User: The target is a DUF4288 domain-containing protein from Anaerococcus, and the binder is a 69-residue minibinder.
Target sequence: MNHKNFSVLLLKESKIEERKNKDRAKIFELSLVLIRVQEDFFDNKKSELLAYFNEKLKESPWENSYEELVNNKIVNIIDYYEILDDIEFKNFTEVYSKYIIGDLKDTPQDIIEKYHLD
Starting binder sequence: SPAEELRDYAKSRAKSSNGRVVVVVDGDDDDDVIFRVSLPAGMSEESAVKLLRASAHILEKHFGLSFRL
What does the binding site look like?

Expert: Everything here, structures and outcomes alike, is a model's prediction that no experiment has tested. The site is mostly target strands. It offers greasy and aromatic residues (L9, L30, L32, W62, Y96, Y99) beside charged ones (K12, E29, D79, E94). In the starting model, binder helix 1 lies near E29, W62 and Y99, while helix 2 covers L9, L32 and Y81. The strands between the helices run close to the target strand holding Y96 and Y99.

User: Step 1 pairs R to K at position 13 with L to A at position 59. What happens?

Expert: The predicted effect is negative, so the parent sequence stays. In the parent, R13 on helix 1 forms salt bridges with target E29 and E59 and touches W62 and Y99. L59 on helix 2 rests against target L32 and Y96. The edited binder has no reliable modelled pose, so its new contacts can't be read. K keeps the positive charge, while A gives up most of a greasy side chain, which may matter, but the pair can't be separated.

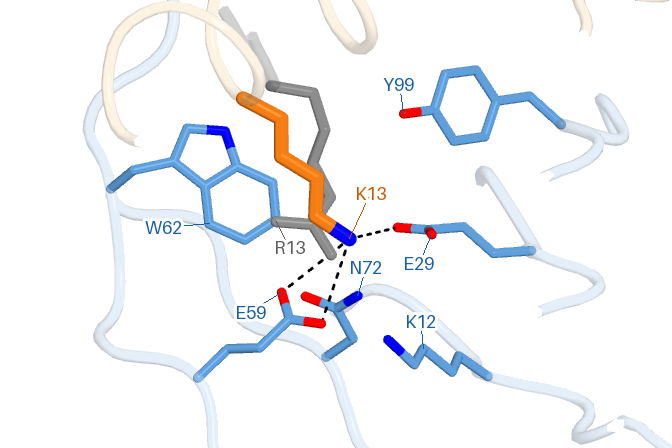
Close-up of R to K at position 13, with the old side chain in gray, the new one in orange and target residues K12, E29, E59, W62, N72 and Y99 in blue. Only one of the repeated predictions is pictured each time, with dashes for its possible hydrogen bonds; the description keeps to bonds found in a majority of the models.

User: Step 2 makes only one edit, L to V at position 59. Does a milder trim behave differently?

Expert: It is also inferior by the score, and the parent sequence is unchanged. L59 sits against target L32 and Y96; V59 only grazes L32 and loses Y96. Nearby, binder L65 lets go of Y96 too, while I58 picks up a contact with D79. The likely reason is size: V is shorter than L and covers less of this greasy patch.

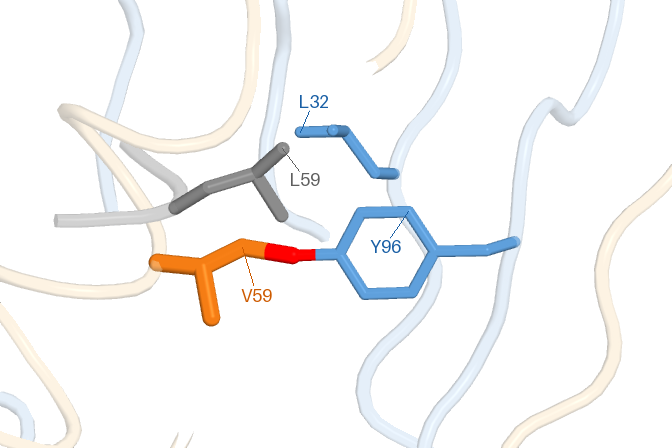
Close-up of L to V at position 59, near target L32 and Y96.

User: Step 3 is S to M at position 17, in the loop after helix 1. What does it do?

Expert: Predicted binding is stronger, and M17 joins the parent sequence. S17 has no steady contact with the target, and M17 only brushes E94. Other binder residues shift: Y9 gains an H-bond to S14 and R36 a salt bridge with E29, while S12 loses its H-bond to W62 and R13 its packing on E29. M17's own contact is too slight to explain the gain.

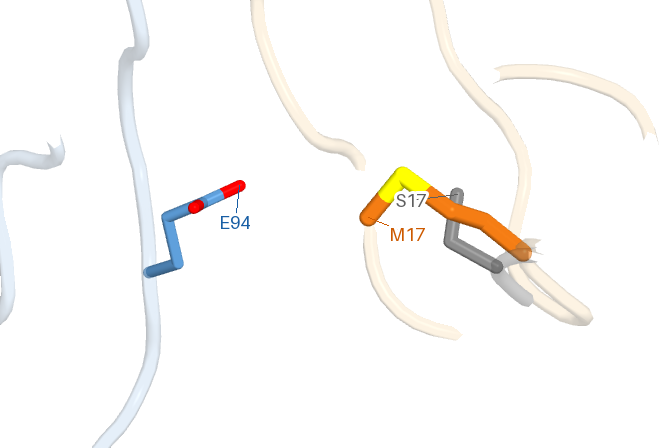
Close-up of S to M at position 17, near target E94.

User: Step 4 combines E to V at position 5 and L to K at position 6, both on helix 1. How does that pair fare?

Expert: Predicted binding is much weaker, so both edits are dropped. In the parent, E5 touches target R24 and H-bonds to the backbone of A25, while L6 packs against Y99 and I101. With the edits, the model gives no dependable pose. One plausible problem is K6, which would bring a charge to a greasy spot, but V5 also removes a polar contact, and the step doesn't tell them apart.

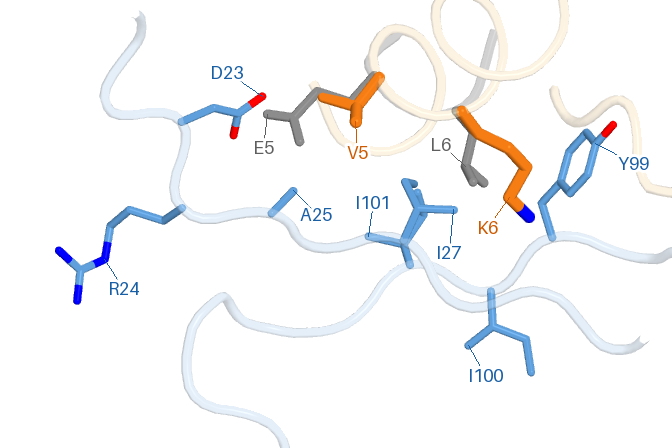
Close-up of E to V at position 5 and L to K at position 6, near target R24, A25, Y99 and I101.

User: Step 5 sets A to S at position 10 together with L to A at position 51. What is the result?

Expert: The pair is inferior by the score, and the parent sequence holds. S10 still packs on target Y99, as A10 does. On helix 2, L51 covers L34, F89 and V95, whereas A51 makes only light contact with L34, I87 and V95. Y9 also loses its H-bond to S14, though R20 gains one to the backbone of E94. The smaller side chain at 51 probably costs greasy contact, but S10 isn't cleared.

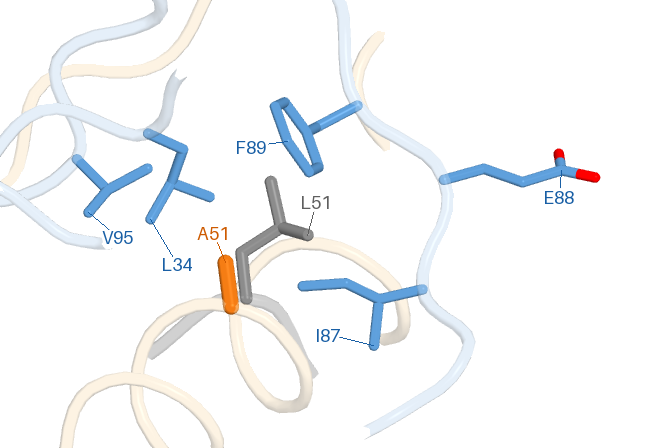
Close-up of L to A at position 51, near target L34, I87, F89 and V95.

User: Step 6 enlarges one helix 2 residue, L to F at position 59, and neutralizes another, K to Q at position 61. Is that tolerated?

Expert: No, the predicted effect is strongly negative, and neither edit is kept. F59 still reaches target L32 and Y96. Q61 trades K61's salt bridge with D79 for an H-bond to Y81. Around them, L52 loses V95, S55 loses L32 and I58 loses V8. Losing the positive charge opposite D79 may hurt, though F59's extra bulk could equally be involved.

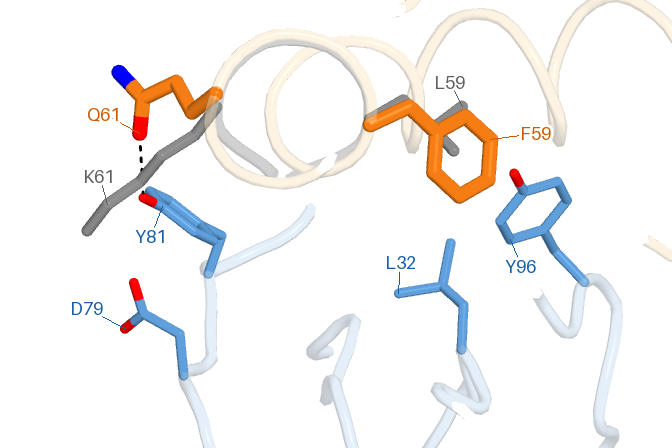
Close-up of L to F at position 59 and K to Q at position 61, near target L32, D79, Y81 and Y96.

User: Step 7 changes two aromatics: F to D at position 35, on strand 2, and F to W at position 63, on helix 2. What then?

Expert: Predicted binding is weaker, and the parent sequence remains. F35 packs on target Y96 and K98; D35 still touches both and adds an H-bond to Y96 and a salt bridge with K98. W63 keeps L30, Y96 and K98 but loses L9. Elsewhere, R36 gives up its salt bridge with E29. D35's new polar contacts may not repay the lost aromatic surface, but the two edits can't be judged separately.

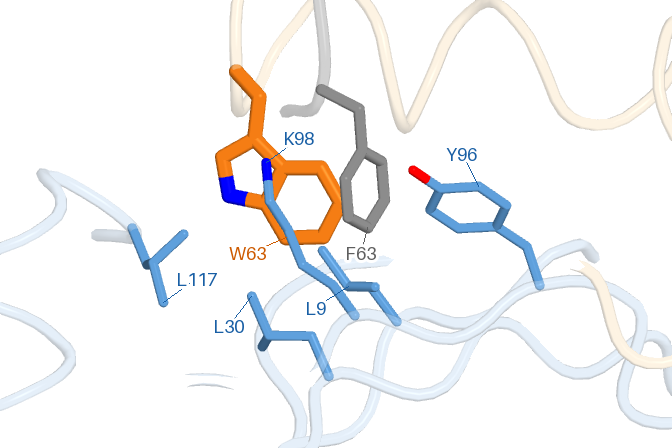
Close-up of F to W at position 63, near target L9, L30, Y96 and K98.

User: Step 8 tests R to K at position 13 without a partner edit. Does charge alone suffice there?

Expert: Apparently not: the edit is inferior by the score, and R13 stays. K13 keeps the salt bridges with target E29 and E59 and the contact with W62, but loses Y99. Y9 also drops its H-bond to S14, and D8 shifts its H-bond from Y66 to S65. Since the charge is the same, R's larger side chain probably suits this mix of acids and aromatics better.

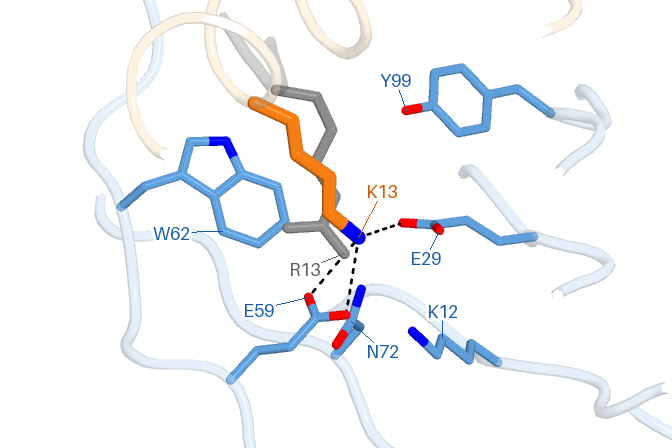
Close-up of R to K at position 13 in the sequence carrying M17, near target E29, E59, W62 and Y99.

User: Step 9 places two aromatics, L to Y at position 6 and K to F at position 50. What is predicted?

Expert: Much weaker binding, so the parent sequence is kept. L6 packs on target Y99 and I101, while K50, on helix 2, only skims I87. No trustworthy pose comes out for the edited binder, so contacts can't explain the drop. Y6 is bulkier and more polar than L6, which may fit this spot poorly, but F50 may share the blame.

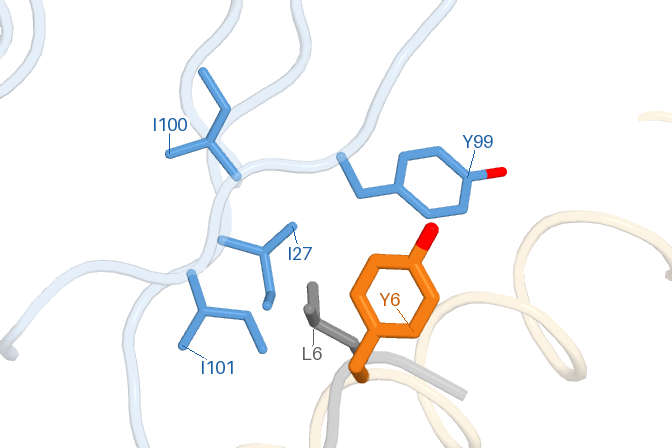
Close-up of L to Y at position 6, near target I27, Y99 and I101.

User: Step 10 swaps I to L twice, at position 34 on strand 2 and position 58 on helix 2. Does so small a change register?

Expert: Yes, the predicted effect is positive, and the parent sequence now carries L34 and L58. L34 keeps I34's backbone H-bond with target Y99 and its packing there. L58 keeps S7, V8, Y80 and Y81, gains D79 and loses L9 and L32. R20 gains an H-bond to the backbone of E94, while Y9 loses the one to S14. With gains and losses this mixed, the contacts don't clearly explain the improvement or say which edit drives it.

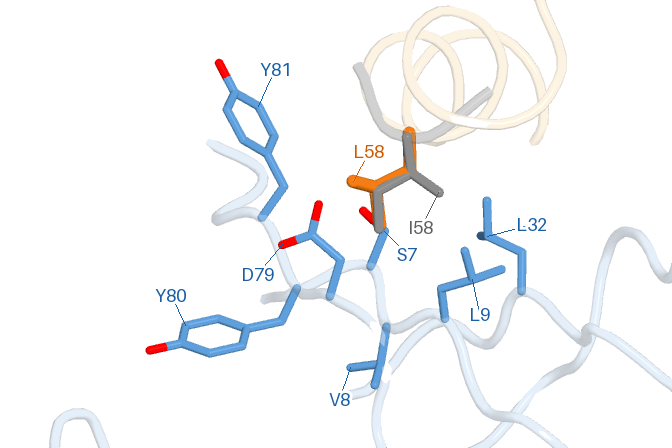
Close-up of I to L at position 58, near target S7, V8, L9, L32, D79, Y80 and Y81.

User: Step 11 puts A to V at position 10 and returns position 34 from L to I. What follows?

Expert: The result is far inferior by the score, and the parent sequence stands. V10 still packs on target Y99. I34, however, loses both the backbone H-bond and the packing with Y99 and only grazes S97. S16 also leaves W62, although E5 gains a salt bridge with R24. I34 held Y99 in earlier models, so I there isn't the whole story; the bulkier V10 may disturb the fit.

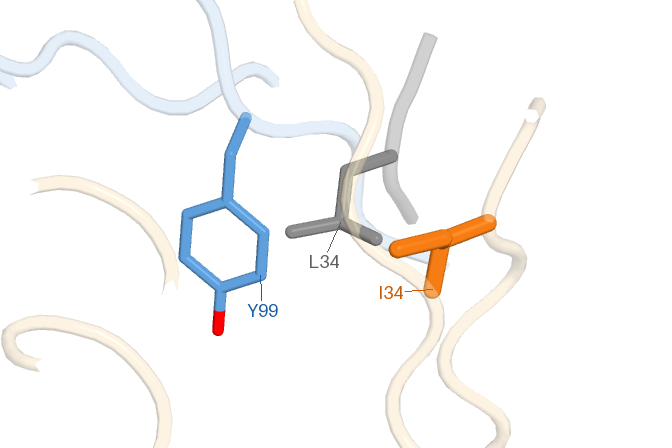
Close-up of L to I at position 34, near target Y99.

User: Step 12 introduces two positive charges on strand 2, L to R at position 34 and L to K at position 39. How does the model respond?

Expert: With much weaker predicted binding, so both leucines stay. L34 pairs with target Y99 through a backbone H-bond and packs on it, and L39 packs on V95. The edited version yields no pose worth reading. Charged side chains probably suit these greasy contacts badly, but the individual costs are unknown.

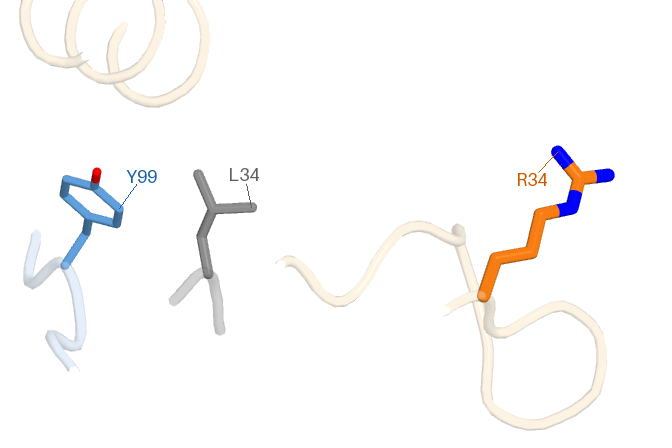
Close-up of L to R at position 34, laid onto the earlier design's pose, near target Y99.

User: Step 13 has L to K at position 39 again, now with L to F at position 58. Does the new partner change things?

Expert: The predicted effect is again strongly negative, and the parent sequence is untouched. L39 packs on target V95, and L58 touches S7, V8, D79, Y80 and Y81. There is no confident model of the replacements. K39 now appears in two large losses, which fits a preference for a greasy side chain there, but each time it has company, and F58 may simply be too large.

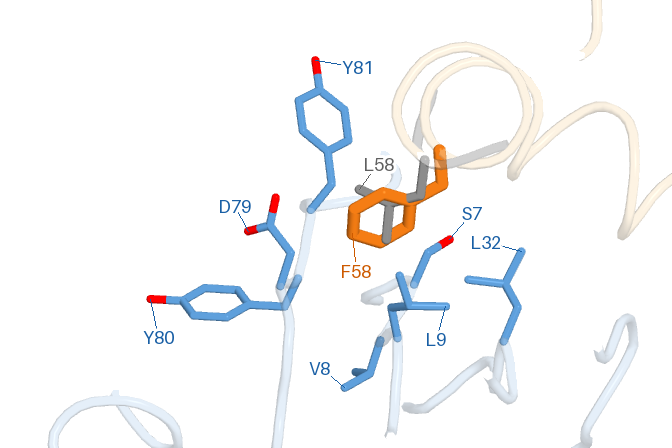
Close-up of L to F at position 58, near target S7, V8, D79, Y80 and Y81.

User: Step 14 is a lone edit on helix 2, H to L at position 57. What does it cost or gain?

Expert: It costs a great deal: predicted binding is far weaker, and H57 is retained. Yet L57 still packs on target Y81, just as H57 does. L58 even gains L32, while R20 loses its H-bond to the backbone of E94. These modest shifts don't account for so large a drop. The edit does remove a polar ring, but why that matters stays open.

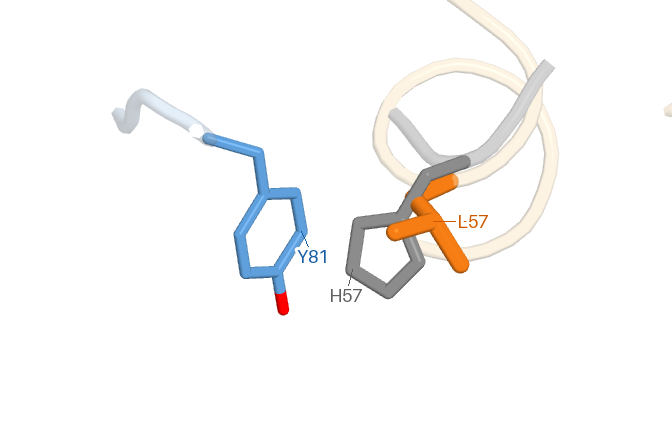
Close-up of H to L at position 57, near target Y81.

User: Step 15 returns to L to Y at position 6, this time with S to A at position 55. Any different?

Expert: No, it is far inferior by the score, and the parent sequence remains. L6 packs on target I27 and Y99, and S55, on helix 2, rests on L32. The edited pair again lacks a reliable pose. Y6 has now met a large loss with two different partners, so it is a reasonable suspect, perhaps through its size, but it has never been tested alone.

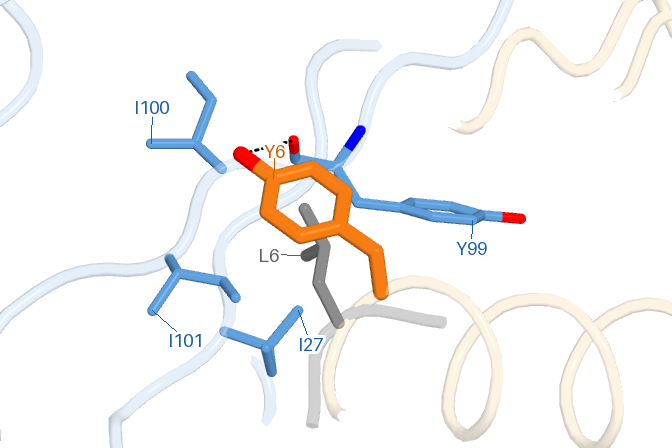
Close-up of L to Y at position 6 in the later sequence, near target I27, Y99 and I101.

User: Step 16 replaces two serines, S to A at position 12 on helix 1 and S to V at position 55 on helix 2. Which way does it go?

Expert: Up: predicted binding is stronger, and both edits enter the parent sequence. A12 keeps target N64 and adds W62. V55 keeps L32 and adds L34 and V95. Neighbors shift as well, with A54 reaching L34 and L58 reaching L32, while L51 loses V95. Less polar side chains against greasy residues likely help, though the share of each edit is unknown.

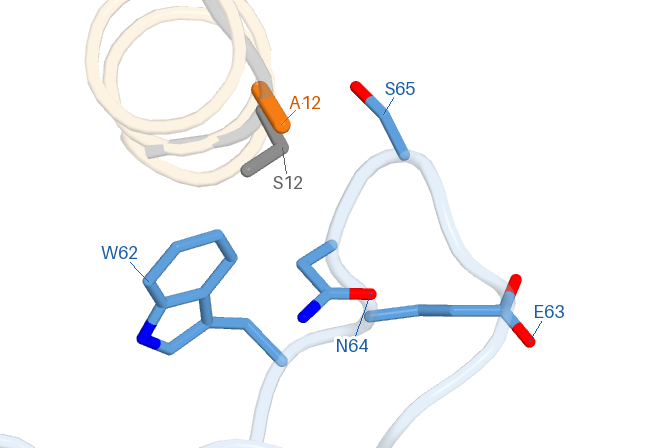
Close-up of S to A at position 12, near target W62 and N64.

User: Step 17 tries R to K at position 13 once more, in this new background. Does K fit now?

Expert: The edit is still inferior by the score, so R13 stays. K13 holds the salt bridges with target E29 and E59, keeps W62 and even adds an H-bond to N72. The losses lie on helix 2, where L51 and A54 leave L34 and V55 leaves L32. K13's own contacts therefore don't explain the result; they show only that matching the charge isn't enough.

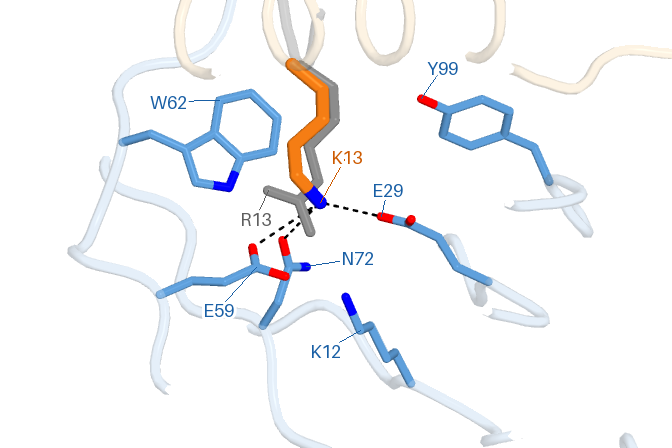
Close-up of R to K at position 13 in the sequence carrying A12 and V55, near target E29, E59, W62 and N72.

User: Step 18 is S to I at position 38, on strand 2. What does the greasier residue do?

Expert: The predicted effect is strongly negative, and S38 is kept. S38 H-bonds to target E94 and pairs with V95 through a backbone H-bond. I38 preserves the backbone pairing and packs on both residues, but loses the H-bond to E94. Farther away, L6 loses I27 and I101. A greasy side chain probably can't replace a polar one beside the acidic E94.

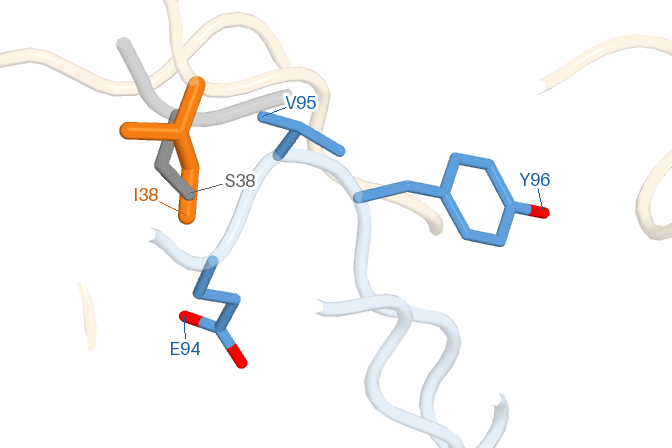
Close-up of S to I at position 38, near target E94 and V95.

User: Which sequence comes out best, and what does this target want from a binder?

Expert: The best is the parent sequence left after step 16, with A12, M17, L34, V55 and L58. It is predicted to be far superior to the start, with a confident modelled interface.
Final binder sequence: SPAEELRDYAKARAKSMNGRVVVVVDGDDDDDVLFRVSLPAGMSEESAVKLLRAVAHLLEKHFGLSFRL

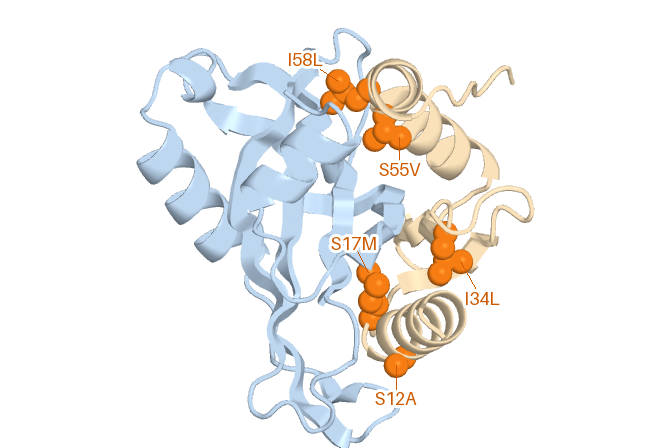
The whole final complex, with the target in pale blue, the binder in pale orange and the side chains that differ from the start as orange spheres.

User: And the general lessons?

Expert: The predictions favor a greasy core with polar residues at specific points. On helix 2, L59 should stay L: V loses by itself, and A and F lose in company. L51, V55, L58 and F63 cover the greasy patch around L9, L30, L32 and L34, with V55 and L58 arriving in winning pairs. On helix 1, L6 faces I27, Y99 and I101, where K and Y both appear in large losses. On strand 2, L34 and L39 meet Y99 and V95, and the pairs that bring charge there fail badly.

The polar points call for particular side chains. R13 answers E29 and E59, and K is worse in both solo tests. K61 pairs with D79, S38 serves E94, and H57 beside Y81 shouldn't become L, for reasons the contacts don't show. So the predictions advise against trimming L59, putting charge on the greasy face, or assuming that a greasier residue always helps. Where edits came only in pairs, as at positions 6, 39, 51 and 61, the lesson is tentative until each is tested alone.